# Study Problems on the Nucleotide-Loop Face of Adenosylcobinamide Kinase

How does a small helical protein hold a surface that is greasy in one place and strongly charged in the next? Adenosylcobinamide kinase, a bacterial enzyme of cobalamin (vitamin B12) synthesis, poses that problem to a 77-residue binder. Every complex described here, and every verdict on binding, is computed from predicted structures; nothing has been measured.

Target sequence: MLDLTFILGGCRSGKSRHALELAEQSGVQDKFFLATCQAFDPEMQDRIAKHRSERGPGWTTLEEPLNIPVLLERTSCSSSLILLDCLTLWVSNLLMEDKDEAWIHAQLDSLEQGLQAAPGPVLVVSNEVGQGIVPDNPMARRFRDLVGWMNQRVAAKANRVVWMVAGLPMRVKG

Starting binder: QDDRDFEDEFFEIAELFMERMREIMKELKKAAKNNDKDKDRFDFLKIVFPFAVDAVHDFGSDTFDRNEEDEYERRNQ

A model of the two together, with the target as the first chain:
């Protein structure tokens, strides 16, 4: 049974905080935070590993800049909640890989399939970027279009869609 | 551990990510003088950077005000 909440809005709109509030209100004890940020150097990796070793039950943080669909498959189960933050940076990571359009769209397809197949609750955070970018750069134009297309696909699958407006959640779907 | 430990970990990871993003942009700016592909990547990362900063600031609550001095120091120098 799909339990997918999609939270989107502009920068500084309160998206991640609202997602965290929903996760904490869920009553689910085992929670995974899937971060799309990259850790590029040993110091950053060491600090992330130290936090993981110090953590008790509750939240587990996993960093994955590219293989989010694989990570979803490996971590989702009926007794745990996933908070994925954020799809916007994930798309930027994909674009930095300098792959063709077919590869990028295959990644989006895999994400959609992974979200659909998740057996437990999933919270997904993304940005509404179409109003904030005036692209004079080919990668920025592609980024804007890809994020917009991805957001439409995820919103279509989601049970609930929340738009954050100046820190206030507005339910758009569900 | 509790939700407060997670919030502290999240802020630390995001800060390290932003520091690394700045270093990558500095390297690409140097490379961009000789390579149009690296210039496009540099210009693109400048556009993406505000979205990365957004994650850090969502946990910066008004009731937990320590970060304004740190943010000023990061920006002004």
């Amino acid at each position: 049974m799909l339990d997918l909440t999609f939270i989107l809005g502009g920068c500084r709109s309160g998206k991640s905080r609202h997602a965290l509030e929903l996760a904490e209100q869920s009553g689910v004890q085992d929670k995974f935070f899937l971060a799309t940020c990259q850790a590029f150097d040993p110091e950053m990796q060491d600090r992330i590993a130290k936090h993981r070793s110090e953590r008790g039950p509750g939240w587990t943080t996993l960093e994955e800049p590219l293989n989010i669909p694989v990570l979803l498959e490996r971590t989702s189960c009926s007794s745990s909640l996933i908070l994925l933050d954020c799809l916007t940076l994930w798309v930027s990571n994909l674009l930095m890989e300098d792959k063709d359009e077919a590869w990028i769209h295959a990644q989006l397809d895999s994400l959609e399939q992974g979200l659909q197949a998740a057996p437990g609750p999933v919270l997904v955070v993304s940005n509404e970027v179409g109003q904030g970018i005036v692209p004079d750069n080919p990668m920025a134009r592609r980024f804007r279009d890809l994020v917009g297309w991805m957001n439409q696909r995820v919103a279509a699958k989601a049970n609930r869609v929340v738009w954050m407006v100046a820190g206030l959640p507005m339910r758009v779907k569900g | 551990q509790d939700d407060r430990d997670f919030e502290d970990e999240f802020f630390e990871i995001a800060e390290l990510f932003m520091e690394r993003m700045r270093e990558i942009m500095k390297e690409l700016k140097k490379a961009a003088k000789n390579n149009d592909k690296d210039k496009d990547r540099f210009d693109f990362l400048k556009i993406v950077f505000p979205f990365a900063v957004d994650a850090v600031h969502d946990f910066g609550s008004d009731t937990f005000d320590r970060n304004e001095e740190d943010e000023y120091e990061r920006r002004n120098q």

The target site offers aromatic and aliphatic patches (Phe33, Phe40, Leu95, Phe143), basic side chains (Arg12, Lys15, Arg17, Arg144) and a few acids (Glu24, Asp98). A partner must match each kind of surface in the right place. The incumbent is the best design so far, and each trial mutates it; at the outset it is the starting binder.

## Helix One and the Surface Around It

Problem 1. Residue 13 lies in the binder's first helix. Is the interaction with the target likely to be reinforced by Ile13Tyr, which trades an aliphatic side chain for a larger aromatic one with a hydroxyl?

Solution 1. No, it is likely left as is, and the incumbent stays. Neither version gives a pose the prediction is sure of, so no contacts can be read and the result goes unexplained.

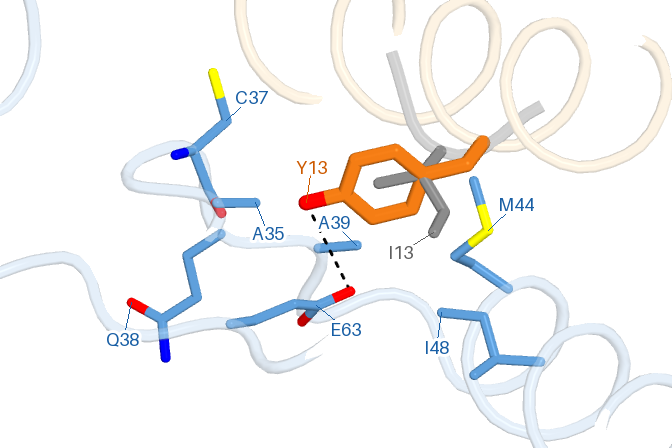
Close-up of Ile13Tyr, with the old side chain in gray, the new one in orange and target residues, including Ala35, Cys37 and Met44, in blue. The close-ups each come from a single predicted structure, whose polar contacts are dashed; only those that persist from model to model count as bonds in the text.

Problem 2. Could Asp8Val + Ala55Asn cost the binder some of its predicted grip on the target? The first mutation removes a charge from helix one; the second adds a polar amide to helix two.

Solution 2. No, the grip is expected to stay about as before, and the incumbent is kept. The pose is again uncertain with or without the pair, so neither residue can be given a role.

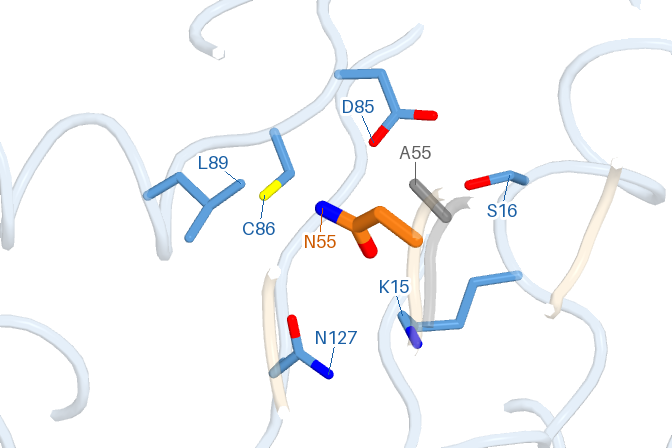
Close-up of Ala55Asn near target residues Lys15, Ser16, Asp85, Leu89 and Asn127.

Problem 3. Sort Glu12Asp, in helix one, into one of three bins: stronger binder, weaker binder, or no change. The charge stays and the side chain shortens.

Solution 3. No change is predicted, and the incumbent remains. With no dependable pose on either side of the mutation, the contacts cannot say why.

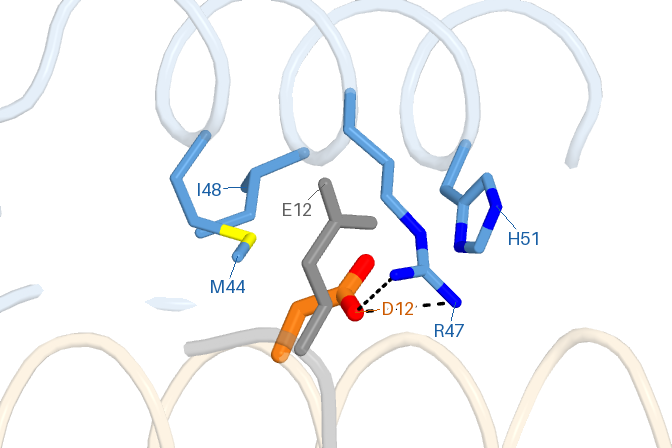
Close-up of Glu12Asp near target residues Met44, Arg47, Ile48 and His51.

Problem 4. What does Ile13Tyr + Asp40Glu + Asp65Leu do to binding? The mutations fall in helices one, two and three respectively.

Solution 4. Together they are predicted to strengthen it, and the trio becomes the incumbent. Contacts can now be read: the binder's Tyr13 rests against target Phe33, Ala35 and Phe40, and its Glu40 against target Met139, while Leu65 has no lasting contact. An aromatic ring plausibly suits the greasy patch at Phe33 and Phe40. Yet Ile13Tyr alone changes nothing in trial 1, so the credit belongs to the group.

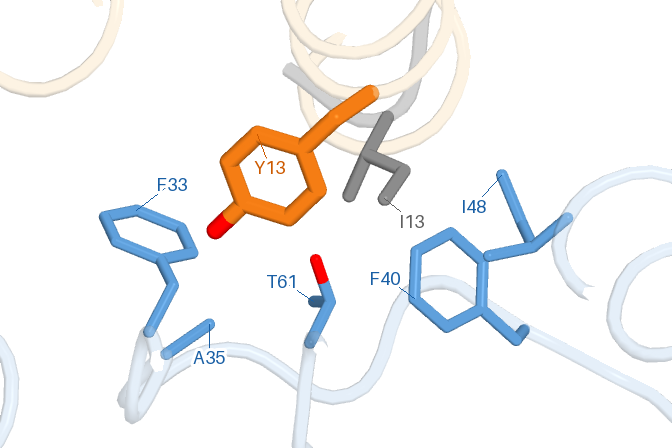
Close-up of Ile13Tyr near target residues Phe33, Ala35, Phe40, Ile48 and Thr61.

## The Glycine-Rich Loop and the Met96 Edge

Problem 5. Is the interaction with the target likely to be reinforced by Asp54Glu, which lengthens an acid in helix two?

Solution 5. No, it is likely undermined, and the incumbent stands. The binder's Asp54 touches target Cys11, pairs with Lys15, and hydrogen-bonds to Asn127 and the backbone of Arg12. Glu54 keeps only packing, against Cys11 and Arg12. The charge is the same, so the added length is the likely trouble.

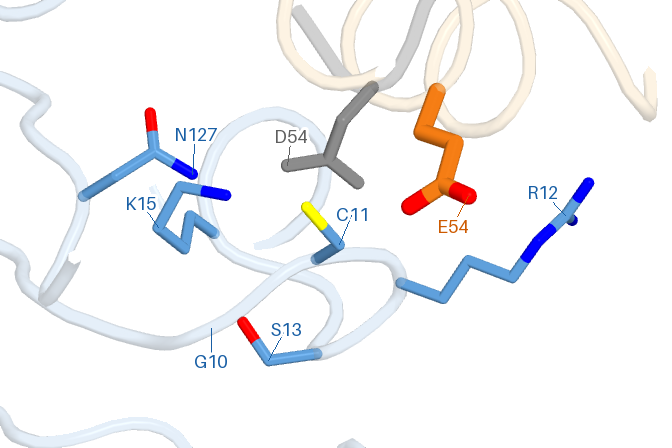
Close-up of Asp54Glu near target residues Cys11, Arg12, Lys15 and Asn127.

Problem 6. Could Arg41Gln + Glu69Asp cost the binder some of its grip? One mutation removes a positive charge from helix two; the other shortens an acid in helix three.

Solution 6. Yes, the predicted grip loosens by a large margin, so the incumbent is unchanged. Before, the binder's Arg41 lies along target Met96 and hydrogen-bonds to its backbone, while Glu69 forms a salt bridge with target Arg12. Afterward the pose is no longer dependable. Losing either contact could matter, and the pair cannot be separated.

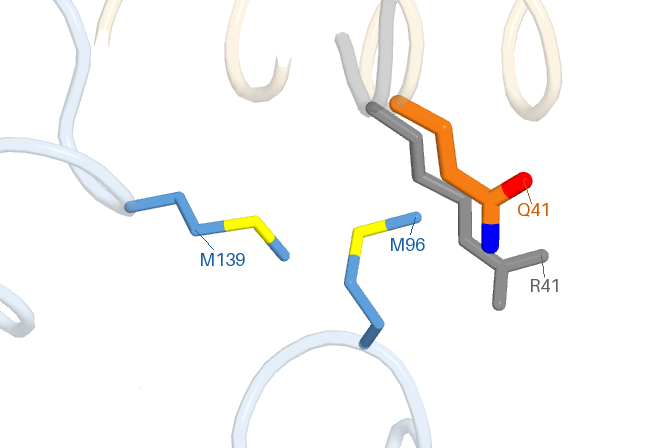
Close-up of Arg41Gln near target residues Met96 and Met139.

## The Phe40 Patch and the Val129–Phe143 Pocket

Problem 7. Sort Leu16Gln + Glu71Ala into one of three bins: stronger binder, weaker binder, or no change. Helix one gains a polar side chain, and helix three loses a charged one.

Solution 7. No change, by prediction, and the incumbent is retained. The binder's Leu16 sits against target Phe40 and Met44; Gln16 trades Met44 for Ala39, and the binder's Glu12 now also meets Phe40. That exchange may roughly balance out. Residue 71 has no lasting contact in either form.

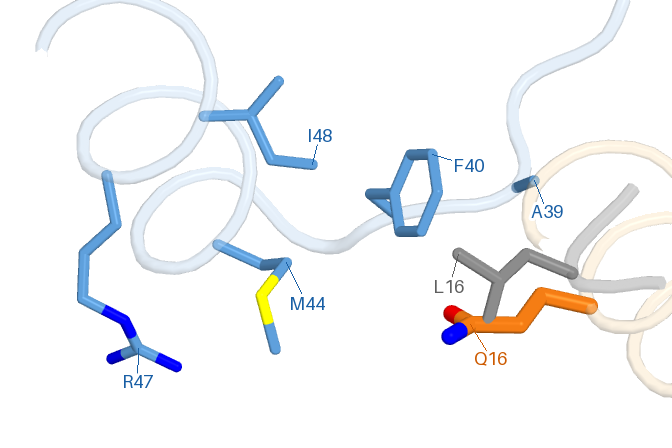
Close-up of Leu16Gln near target residues Ala39, Phe40, Met44, Arg47 and Ile48.

Problem 8. What does Leu16Asn + Phe51Tyr do to binding? Both mutations add polarity, the first in helix one and the second in helix two.

Solution 8. The pair is predicted to strengthen it and becomes the incumbent. The binder's Asn16 keeps Phe40 but gives up Met44. Tyr51 touches the same target residues as Phe51 did: Cys11, Thr88, Asn127, Val129 and Phe143. Elsewhere, the binder's Glu9 gains a salt bridge with target Arg52, and Tyr13 a hydrogen bond to the backbone of Cys37. These gains may account for the result, but which mutation brings them is unknown.

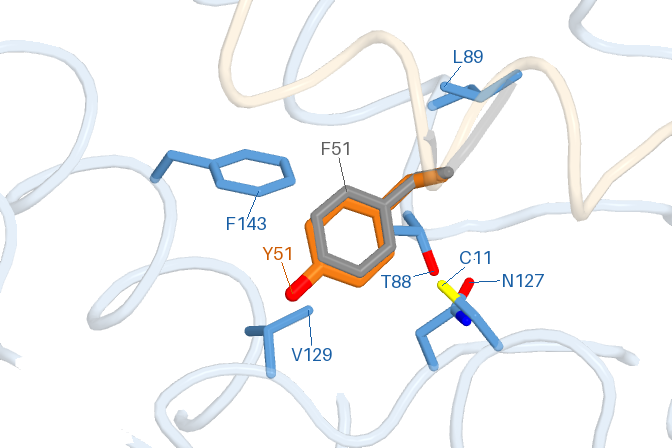
Close-up of Phe51Tyr near target residues Cys11, Thr88, Asn127, Val129 and Phe143.

Problem 9. Is the interaction with the target likely to be reinforced by Gln1Met, which puts a hydrophobic side chain in the loop at the binder's start?

Solution 9. No, it is likely undermined, and severely; the incumbent holds. The contacts offer no explanation: Gln1 has no lasting hold on the target, and with Met1 the pose itself becomes uncertain.

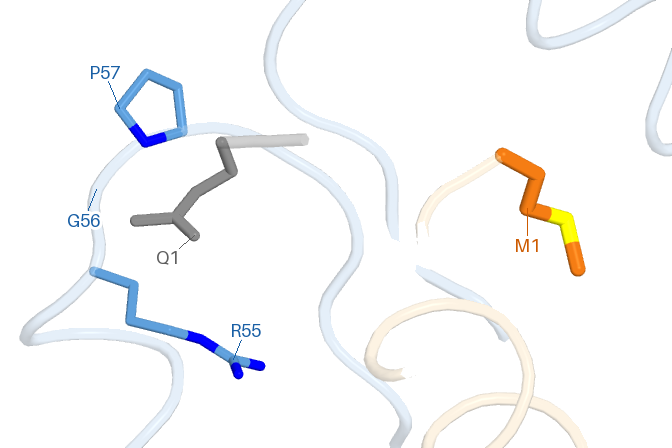
Close-up of Gln1Met, with the variant laid onto the earlier design's pose, near target residues Arg55, Gly56 and Pro57.

Problem 10. Could Asp3Lys + Tyr51Leu + Val56Trp cost the binder some of its grip? The first reverses a charge in helix one; the others change the size and shape of side chains in helix two.

Solution 10. Yes, the predicted grip loosens greatly, and the incumbent stays. Of Tyr51's five target neighbors, Leu51 keeps only Phe143, plausibly because it is smaller and lacks the ring. Residue 3 swaps one like-charge clash for another, Asp3 near target Glu24 for Lys3 near target Arg17. Val56 merely grazes Cys37, and Trp56 finds nothing steady. The Glu9–Arg52 salt bridge also goes. No single mutation can be blamed.

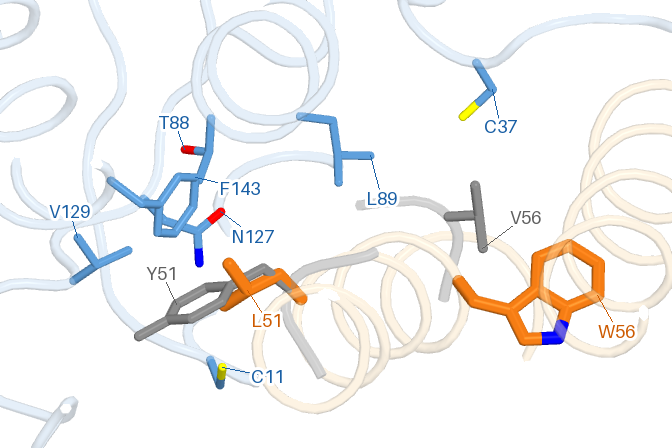
Close-up of Tyr51Leu and Val56Trp near target residues Cys11, Cys37, Thr88, Val129 and Phe143.

## The Far End of Helix Two

Problem 11. Sort Phe59Glu into one of three bins: stronger binder, weaker binder, or no change. An acid replaces an aromatic ring.

Solution 11. Weaker binder, by prediction, so the incumbent is kept. The binder's Phe59 lies against target Ser16 and Phe33, whereas Glu59 only brushes Arg17. A charged group is a poor substitute for a ring beside Phe33. The binder's Asp54 also loses its salt bridge with target Arg12, and a new one between the binder's Asp5 and target Arg55 does not appear to compensate.

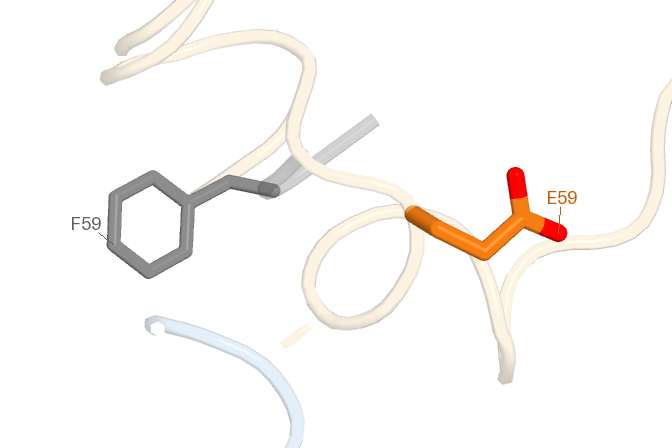
Close-up of Phe59Glu, with the old binder laid onto the new pose and no target residue close enough to be drawn.

Problem 12. What does Arg20Tyr + Asp54Ile + Asp58Leu do to binding? Three charged side chains, one in helix one and two in helix two, give way to uncharged ones.

Solution 12. The trio is predicted to weaken it badly, and the incumbent remains. Before, the binder's Arg20 hydrogen-bonds to the backbone of target Gln38, Asp54 pairs with Arg12 and Lys15, and Asp58 hydrogen-bonds to the backbone of Ser16. Afterward no pose is reliable. Removing two acids from a basic loop is a likely cause, though the shares cannot be divided.

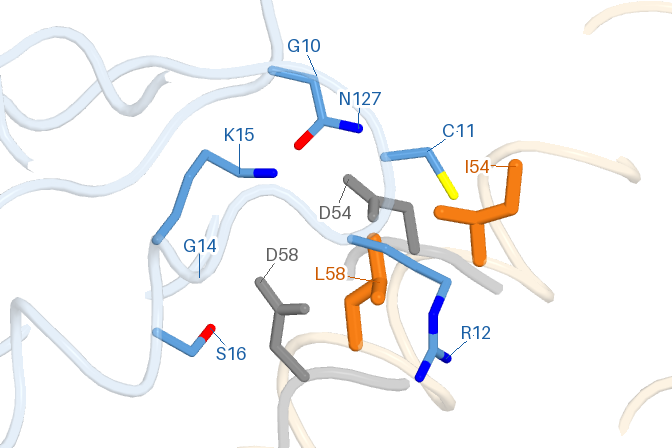
Close-up of Asp54Ile and Asp58Leu near target residues Arg12, Gly14, Lys15, Ser16 and Asn127.

## The Ala140 Helix, the Loop and the Phe33 Strand

Problem 13. Is the interaction with the target likely to be reinforced by Ile47Tyr, which puts an aromatic ring with a hydroxyl in helix two?

Solution 13. Yes, likely reinforced, and this design becomes the incumbent. The binder's Ile47 reaches only target Ala140. Tyr47 covers Pro135, Ala140, Phe143 and Arg144, and hydrogen-bonds to Arg144. The larger, partly polar side chain probably suits this mixed surface better.

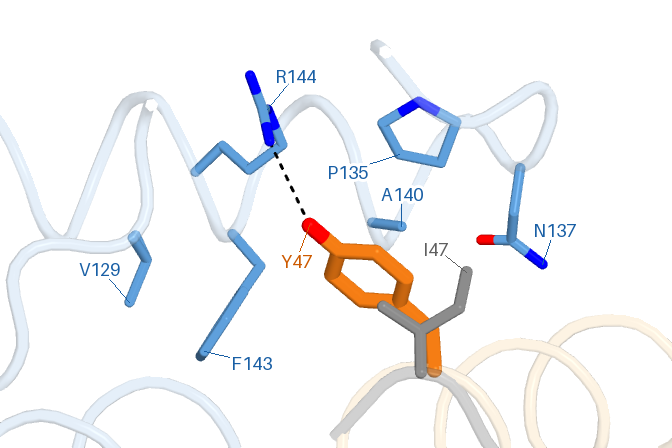
Close-up of Ile47Tyr near target residues Pro135, Ala140, Phe143 and Arg144.

Problem 14. Could Asp58Ser, which swaps an acid in helix two for a small neutral side chain, cost the binder some of its grip?

Solution 14. Yes, the grip is predicted to loosen, and the incumbent stands. The binder's Asp58 touches target Gly14 and Ser16 and hydrogen-bonds to the backbone of Lys15 and Ser16. Ser58 keeps contact with Ser16 alone. The lost negative charge probably matters beside such a basic loop.

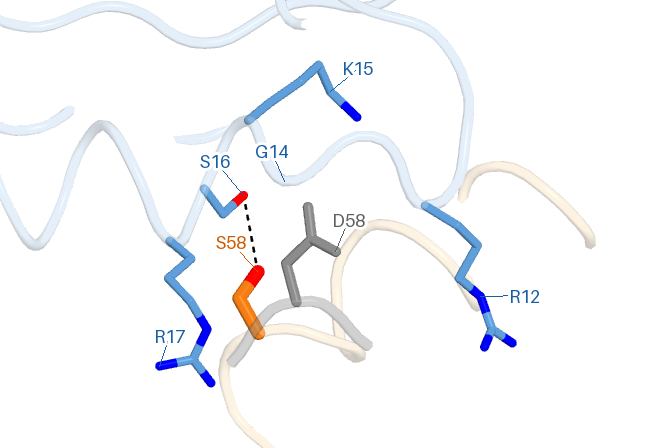
Close-up of Asp58Ser near target residues Arg12, Gly14, Lys15, Ser16 and Arg17.

Problem 15. Sort Phe10Met into one of three bins: stronger binder, weaker binder, or no change. In helix one, a flexible hydrophobic side chain replaces a rigid ring.

Solution 15. Stronger binder, by prediction, and the new incumbent. The binder's Phe10 sits against target Leu20 and Phe33; Met10 keeps Phe33 and exchanges Leu20 for Thr61. Nearby, the binder's Phe6 now reaches Phe33, and Glu9 hydrogen-bonds to Thr61. The slimmer side chain may let these neighbors settle closer, though a few contacts elsewhere are lost.

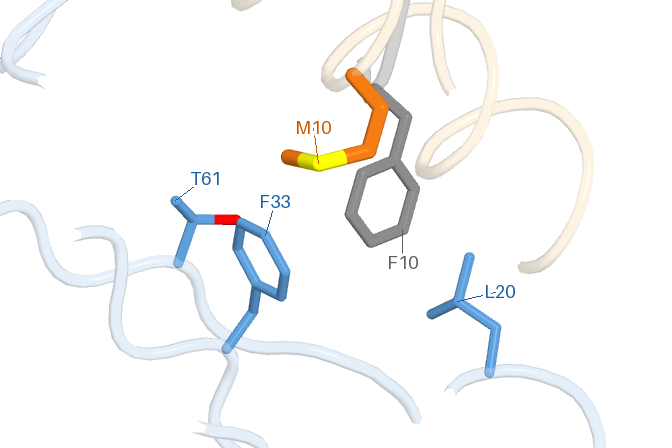
Close-up of Phe10Met near target residues Leu20, Phe33 and Thr61.

## What This Target Wants From a Binder

The design from trial 15 is the overall best, predicted to bind far better than the starting binder.

Final design: QDDRDFEDEMFEYAENFMERMREIMKELKKAAKNNDKDKERFDFLKYVFPYAVDAVHDFGSDTFLRNEEDEYERRNQ

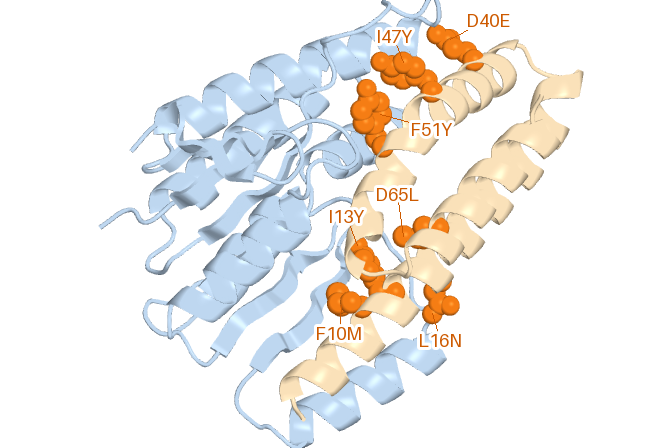
The whole final complex, with the target in pale blue, the binder in pale orange and the side chains that differ from the start as orange spheres.

The predictions favor acids facing the basic glycine-rich loop. Position 54 wants aspartate, since glutamate alone weakens the design, and position 58 wants aspartate over serine. Losing both acids, along with Arg20, goes very badly.

They favor hydrophobic side chains against the Phe33 strand: phenylalanine at 59, not glutamate, and methionine over phenylalanine at 10. Tyr13 lies along the same patch and on to Phe40, but its value shows only in company. Position 16, at the edge, accepts polar residues, though only paired trials test it.

On the side toward Phe143, tyrosine at 47 is favored over isoleucine. Tyrosine at 51 fills its pocket well, while leucine there loses most contacts, in a trial that also changes other positions. Phe44, never varied, sits against Leu95, Met96 and Phe143 and looks central. Arg41 and Glu69 are best left alone, because changing both is costly.

What to avoid, then, is a charge against the Phe33 patch, a neutral side chain in place of the acids at the loop, and like charges face to face; the final design still has Asp3 near target Glu24. Gln1 is a caution of another kind: changing it is predicted to hurt badly, and no contact says why.